Side-chain swaps in a nanobody designed against a cellobiose transporter subunit

The target was subunit IIA of a bacterial cellobiose transporter of the phosphotransferase system (PTS), and the site lay on a largely helical surface. All structures and binding effects described here were computed, and none was measured.

Target sequence: MDIEQVCFELICHVGEARSSFIDAIQQAKKGDFEQAATLMNSGLESFNLGHQVHAKLIQAEMEGMRDHLSLILIHAEDQMMSAENFKLLSGEFIDLYQRLAVMTDSR

Starting nanobody: QVQLQESGGGLVQAGGSLRLSCVASGRTVRIADDVWFRQAPGKERKFVAAIILDKTHYAESVKGRFTISRDNAKNTVHLQMNSLKPEDTAVYYCHSLNFEDARNYWGKGTQVTVSS

Co-folded model of the target and the binder:
Amino acid sequence: MDIEQVCFELICHVGEARSSFIDAIQQAKKGDFEQAATLMNSGLESFNLGHQVHAKLIQAEMEGMRDHLSLILIHAEDQMMSAENFKLLSGEFIDLYQRLAVMTDSR
Amino acid sequence: QVQLQESGGGLVQAGGSLRLSCVASGRTVRIADDVWFRQAPGKERKFVAAIILDKTHYAESVKGRFTISRDNAKNTVHLQMNSLKPEDTAVYYCHSLNFEDARNYWGKGTQVTVSS
């Protein structure tokens, strides 16, 4: 197993997810909630691909194929955590913008 | 609001060389992860070379033949590809993580074709 290859794939998948979640927030801010939902779904697909890749890192650790921490491994894990946080927070921001749009529309 | 554009692809004979460039426009990209990927027809995207936290990394299939470098003044990442083989034929994509906005960006890709 090429651990560096797995780390790069993880970084890219979760980075794509995070970008989609951020874009979803921006579309909700503009009132385009259909596009926000589309972007959330795309982000979730990329996030799930990241989890599949992360399972390879877990398997390598269980088999003792890694001897020490590396900067690229730490970076891959911190990007996964960052993407997970945006997944959760984007849902909250979209809900907030939906509520705001209803209040403005009822005026 | 960063856009990436690859250039430098084309047709080359086996044993030849190409130099790919990926230019970032928009905001300054001073601290970013830069990764080159390639995707051959009908195959999954594969890592080629990267600069992550100022350290270079290479896929085993390209070590000693490819060199990645960054010119921060021009917001450009280069991939020097030497001793090209038909197996290197693919669309090459650059990917960049912009630290300041926490976003990743992809270029549209540039075709590299290595003939026998």

Both chains are numbered sequentially, without an antibody numbering scheme. Initially, the binder's CDR2 loop lay against target F8, L71, I72 and H75, CDR3 reached the stretch from C12 to D23, and framework residues met Q5, E9 and E16. Each step was made from, and compared with, the best design so far, called the template.

The variant carrying D33L, A50F, L53W and A102D was predicted to bind far less strongly. It could not be placed reliably on the target. Binder D33 had hydrogen-bonded to target H75, while A50 lay against F8 and L53 against L71 and H75. Larger side chains may have crowded this area, but no single swap could be blamed.

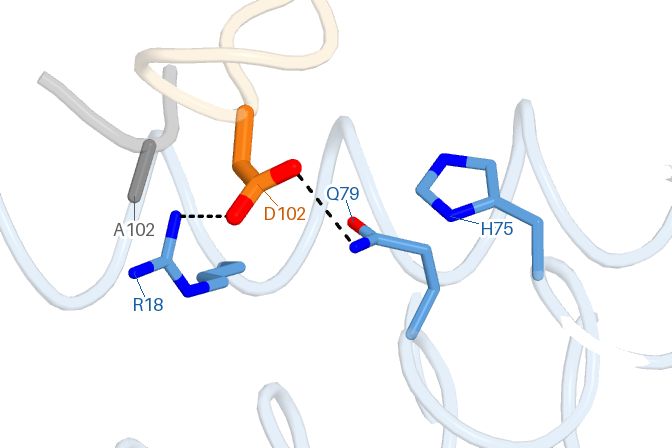
Binder swap A102D with target R18, H75 and Q79; in the close-ups, old side chains are gray, new ones orange and target residues blue. Only one of the repeated predictions is pictured each time, with dashes for its possible hydrogen bonds; the discussion ignores those that don't recur across predictions.

My reading of the models was that A50G, L53R, H57R and N104L together weakened binding. R57 formed a salt bridge with target E4, and L104 added contact with C12. However, G50 only grazed target F8, and R53 left L71 and H75. The lost nonpolar packing plausibly outweighed the gains.

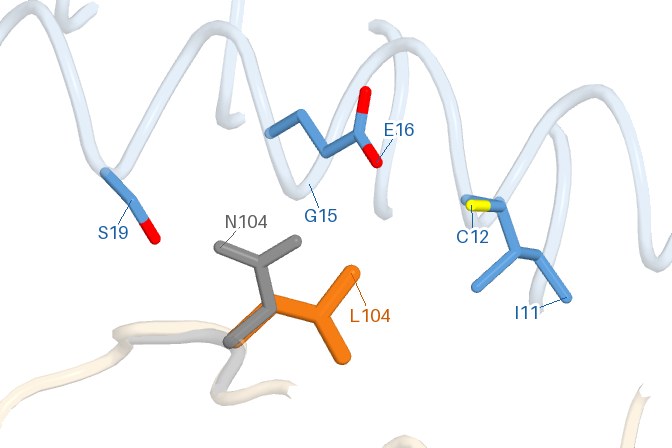
N104L with target I11, C12, G15, E16 and S19.

After I52F and K55I, the binder was expected to bind tighter, and this variant became the template. I52 had touched target F8, I72 and H75, whereas F52 lay against L71, I72 and H75. A broad ring may suit this largely nonpolar patch. Position 55 made no lasting contact either way, though its contribution could not be excluded.

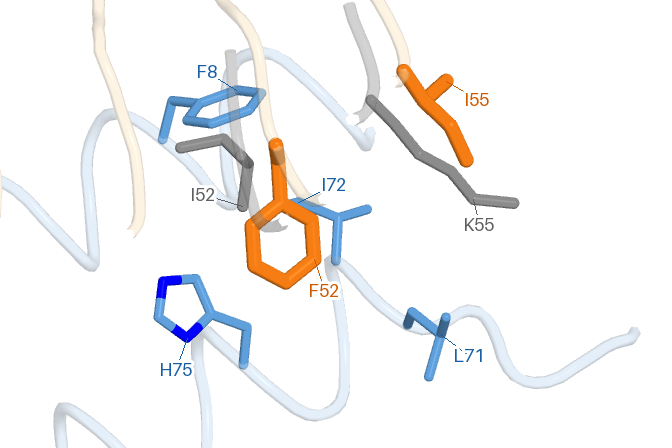
I52F and K55I with target F8, L71, I72 and H75.

The variant with D34S and A102L probably bound about as strongly, by prediction, and was not kept. Position 34 stayed clear of the target. L102 rested against target R18 and F86, where alanine had offered a backbone hydrogen bond to R18. Losses elsewhere, including binder R45's salt bridge to target E16, may have offset the new packing.

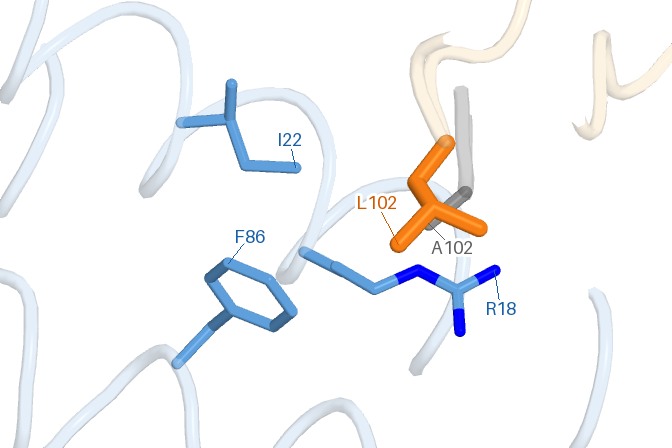
A102L with target R18, I22 and F86.

I took the calculations to mean that H57N, F99V, A102P and R103Y greatly weakened binding. No dependable complex emerged. The template had used these positions to reach target E4, F8, H75, R18, I22 and D23. Proline restricts the backbone and might have disturbed the hydrogen bond from binder position 102 to R18.

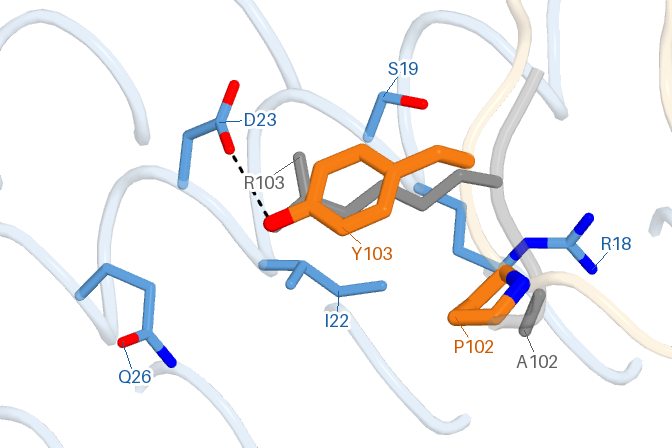
R103Y and A102P with target R18, S19, I22, D23 and Q26.

After D33T, A50W, L97Y and D101Y, predicted binding was much looser, and the binder's position was uncertain. Binder L97 had touched target Q79, and D33 had bonded to H75. Tryptophan may have been too large for the place alanine occupied beside target F8, although the other swaps were equally untested alone.

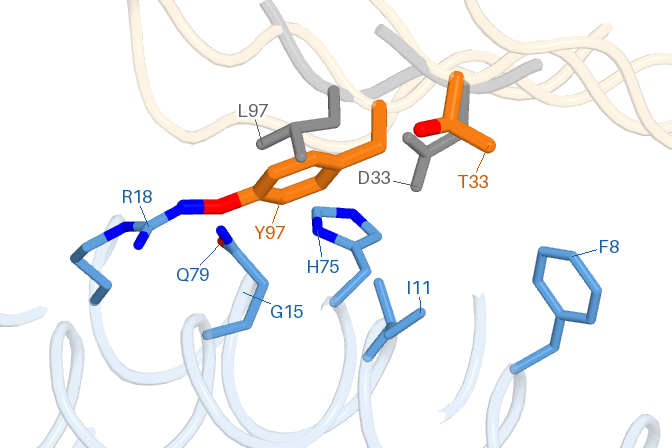
L97Y and D33T with target F8, I11, G15, R18, H75 and Q79.

The variant combining A50N, F52V, L53G and R103I was expected to bind far less strongly, and again gave no trustworthy arrangement. Shrinking binder F52 and L53 presumably uncovered the patch around target L71. Asparagine also brought a polar group toward target F8, and isoleucine could not replace R103's salt bridge with target D23.

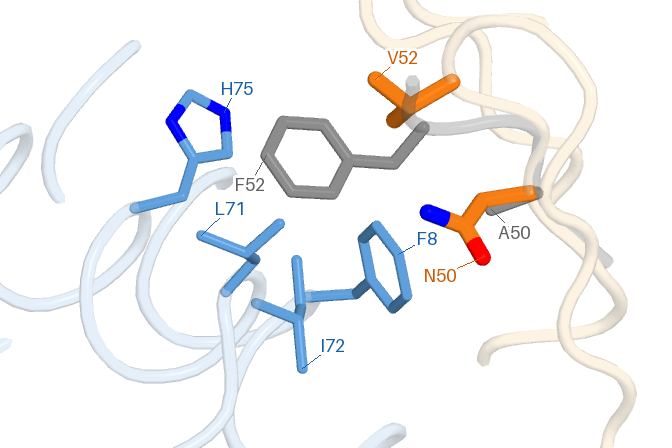
F52V and A50N, overlaid on the earlier design's pose, with target F8, L71, I72 and H75.

My inference from the predictions was that E100G, A102L, R103Y and N104S strengthened binding, and all entered the template. Y103 lay along target S19, I22 and D23, exchanging arginine's salt bridge for a hydrogen bond to D23. L102 reached target F86 while keeping the backbone bond to R18, S104 preserved the contacts with G15 and S19, and G100 stayed out of contact. Since A102L had brought no net gain earlier, tyrosine was a plausible contributor, although it had also appeared in an unsuccessful combination.

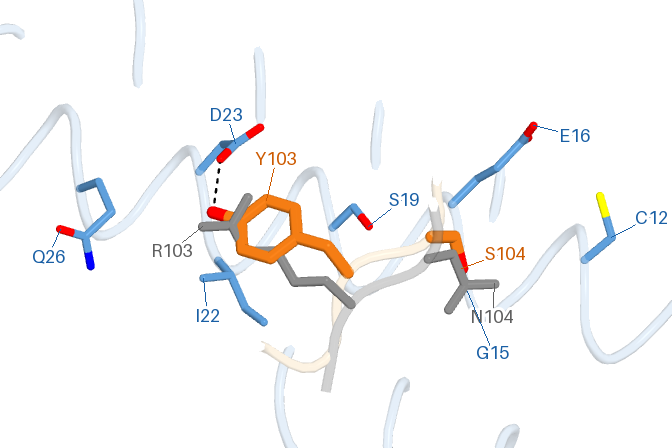
R103Y and N104S with target C12, G15, E16, S19, I22, D23 and Q26.

After V35L, F52L, F99I and D101Y, the modelled binder held far more loosely. L35 still touched target F8, but L52 lost L71 and I72, and I99 lost Q79. Y101 reached target H75 and Q79 and made a backbone bond to R18, while binder L102 lost its own. These new contacts apparently did not compensate for the losses.

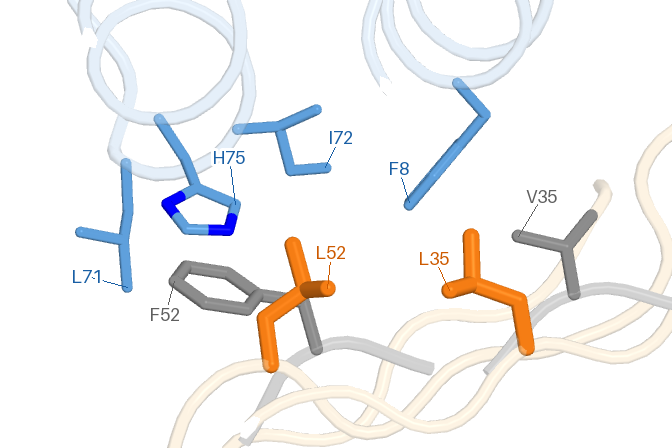
F52L and V35L with target F8, L71, I72 and H75.

The D101N and Y103N variant was predicted to bind less strongly. Position 101 only brushed target I22 in either form. N103 scarcely reached target S19 and I22 and lost the hydrogen bond to D23, suggesting that a short polar side chain could not replace the ring.

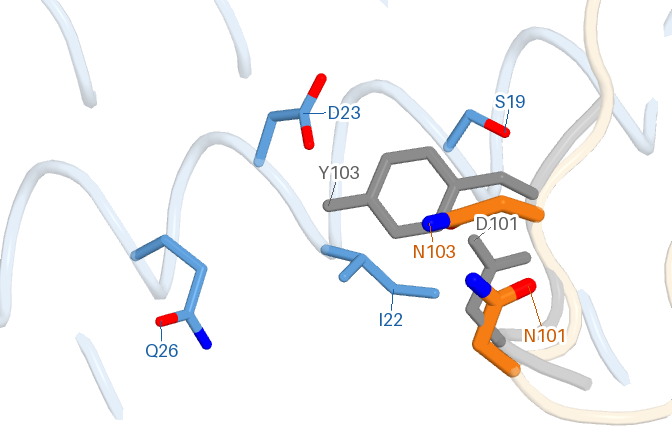
Y103N and D101N with target S19, I22, D23 and Q26.

I judged from the models that D33N and Y103S weakened binding sharply. N33 retained the hydrogen bond to target H75 and added contact with I11, whereas S103, like asparagine before it, gave up most of tyrosine's contacts. This again implicated position 103, though the contacts did not clearly explain the larger decline.

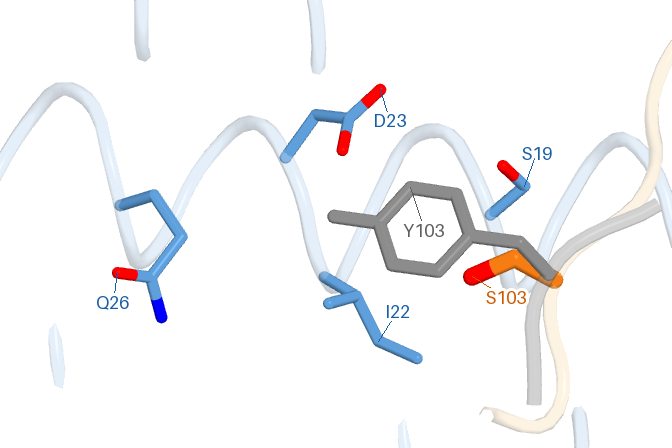
Y103S with target S19, I22, D23 and Q26.

After A32E, D33V, T56L and H57N, computed binding was tighter, and the template took all four. N57 kept histidine's contacts with target E4 and F8, added Q5, and hydrogen-bonded to D2. Its amide seemed suited to this acidic edge, despite its presence in an earlier losing set. V33 traded the bond to target H75 for contact with F8, and binder I55 now met F8 and I72. L56 only skimmed target E4, and E32 made no stable contact.

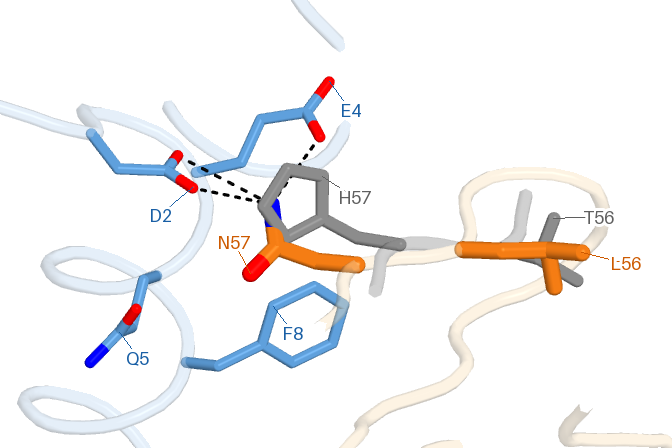
H57N and T56L with target D2, E4, Q5 and F8.

The variant bearing I51A, L56P, D101E and L102D was expected to bind much less strongly, and its placement was unresolved. Of the original residues, only L102 had made substantial contact, with target R18 and F86. Aspartate might have disfavored that aromatic neighbor despite the nearby arginine, or proline might have distorted CDR2.

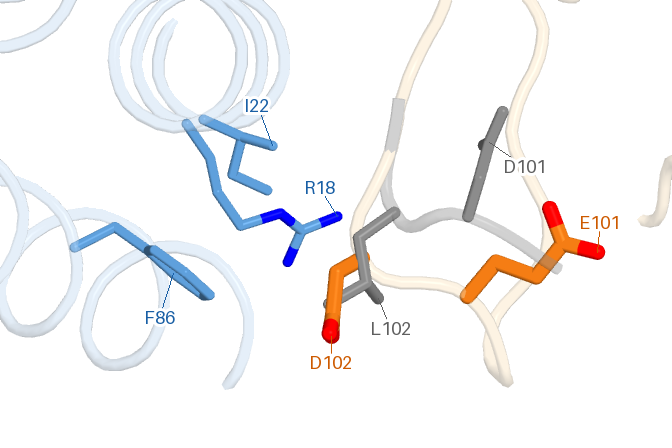
L102D and D101E with target R18, I22 and F86.

My interpretation of the predictions was that V35R, A50T, H95F and L97F severely weakened binding. No credible binding geometry was found. Binder V35 and H95 had lain against target C12, A50 against F8, and L97 against Q79. Each replacement was larger, so crowding was possible, as was the cost of burying arginine's charge.

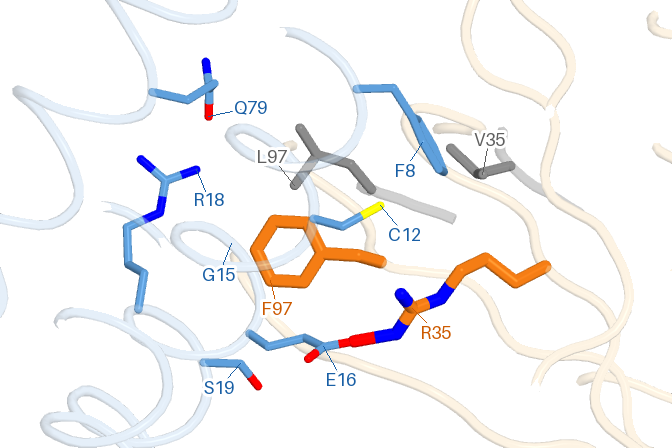
L97F and V35R with target F8, C12, G15, E16, R18, S19 and Q79.

After V33K, F52Y, I55K and F99Y, the binder was predicted to bind far more loosely. Y52 kept phenylalanine's contacts, while Y99 lost target Q79. K55 left target F8 and I72 for a salt bridge with E4, and K33 lay against F8 and I11. Placing charge on this nonpolar surface may have cost more than the salt bridge returned.

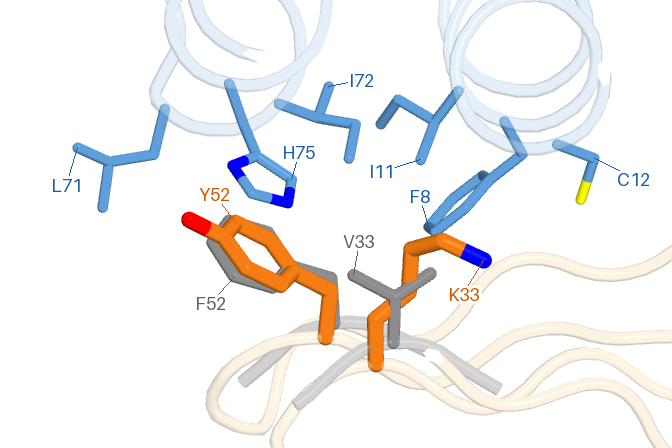
F52Y and V33K with target F8, I11, C12, L71, I72 and H75.

The N98M variant probably bound more strongly, according to the models, and became the template. Neither side chain steadily touched the target, so the effect appeared indirect. Binder E32 gained a hydrogen bond to target H75 and V35 regained F8, while binder F99 lost H75 and Q79. A rearrangement of the loops was possible, but the contacts did not establish the cause.

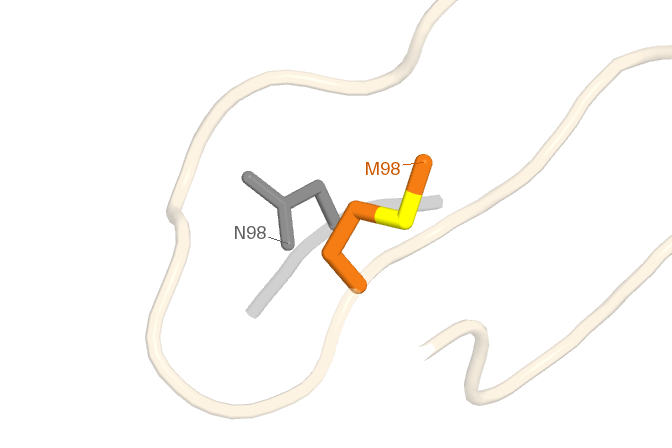
N98M, with no target residue near enough to be drawn.

This design was the best overall, with a confidently modelled interface and far stronger predicted binding than the start. It carried A32E, D33V, I52F, K55I, T56L, H57N, N98M, E100G, A102L, R103Y and N104S.

Final nanobody: QVQLQESGGGLVQAGGSLRLSCVASGRTVRIEVDVWFRQAPGKERKFVAAIFLDILNYAESVKGRFTISRDNAKNTVHLQMNSLKPEDTAVYYCHSLMFGDLYSYWGKGTQVTVSS

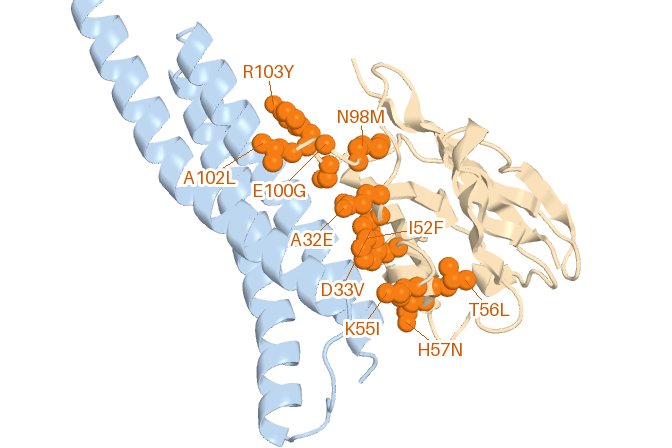
The final complex, with the target pale blue, the binder pale orange and side chains differing from the start as orange spheres.

The predictions favored nonpolar cover over target F8, L71 and I72, supplied by phenylalanine at binder position 52, aliphatic residues at 33, 35, 53 and 55, and alanine at 50. Along the stretch from target G15 to D23, they favored tyrosine at binder 103, flanked by serine at 104 and leucine at 102, which also reached target F86. Hydrogen-bonding groups suited the polar partners, with binder N57 meeting target D2 and E4, and binder E32 meeting target H75. The predictions argued against replacing A50, shrinking F52 or Y103, placing aspartate or proline at 102, and trading nonpolar contact for a salt bridge to target E4. Because only N98M was tested alone, these preferences remained inferences from combined swaps.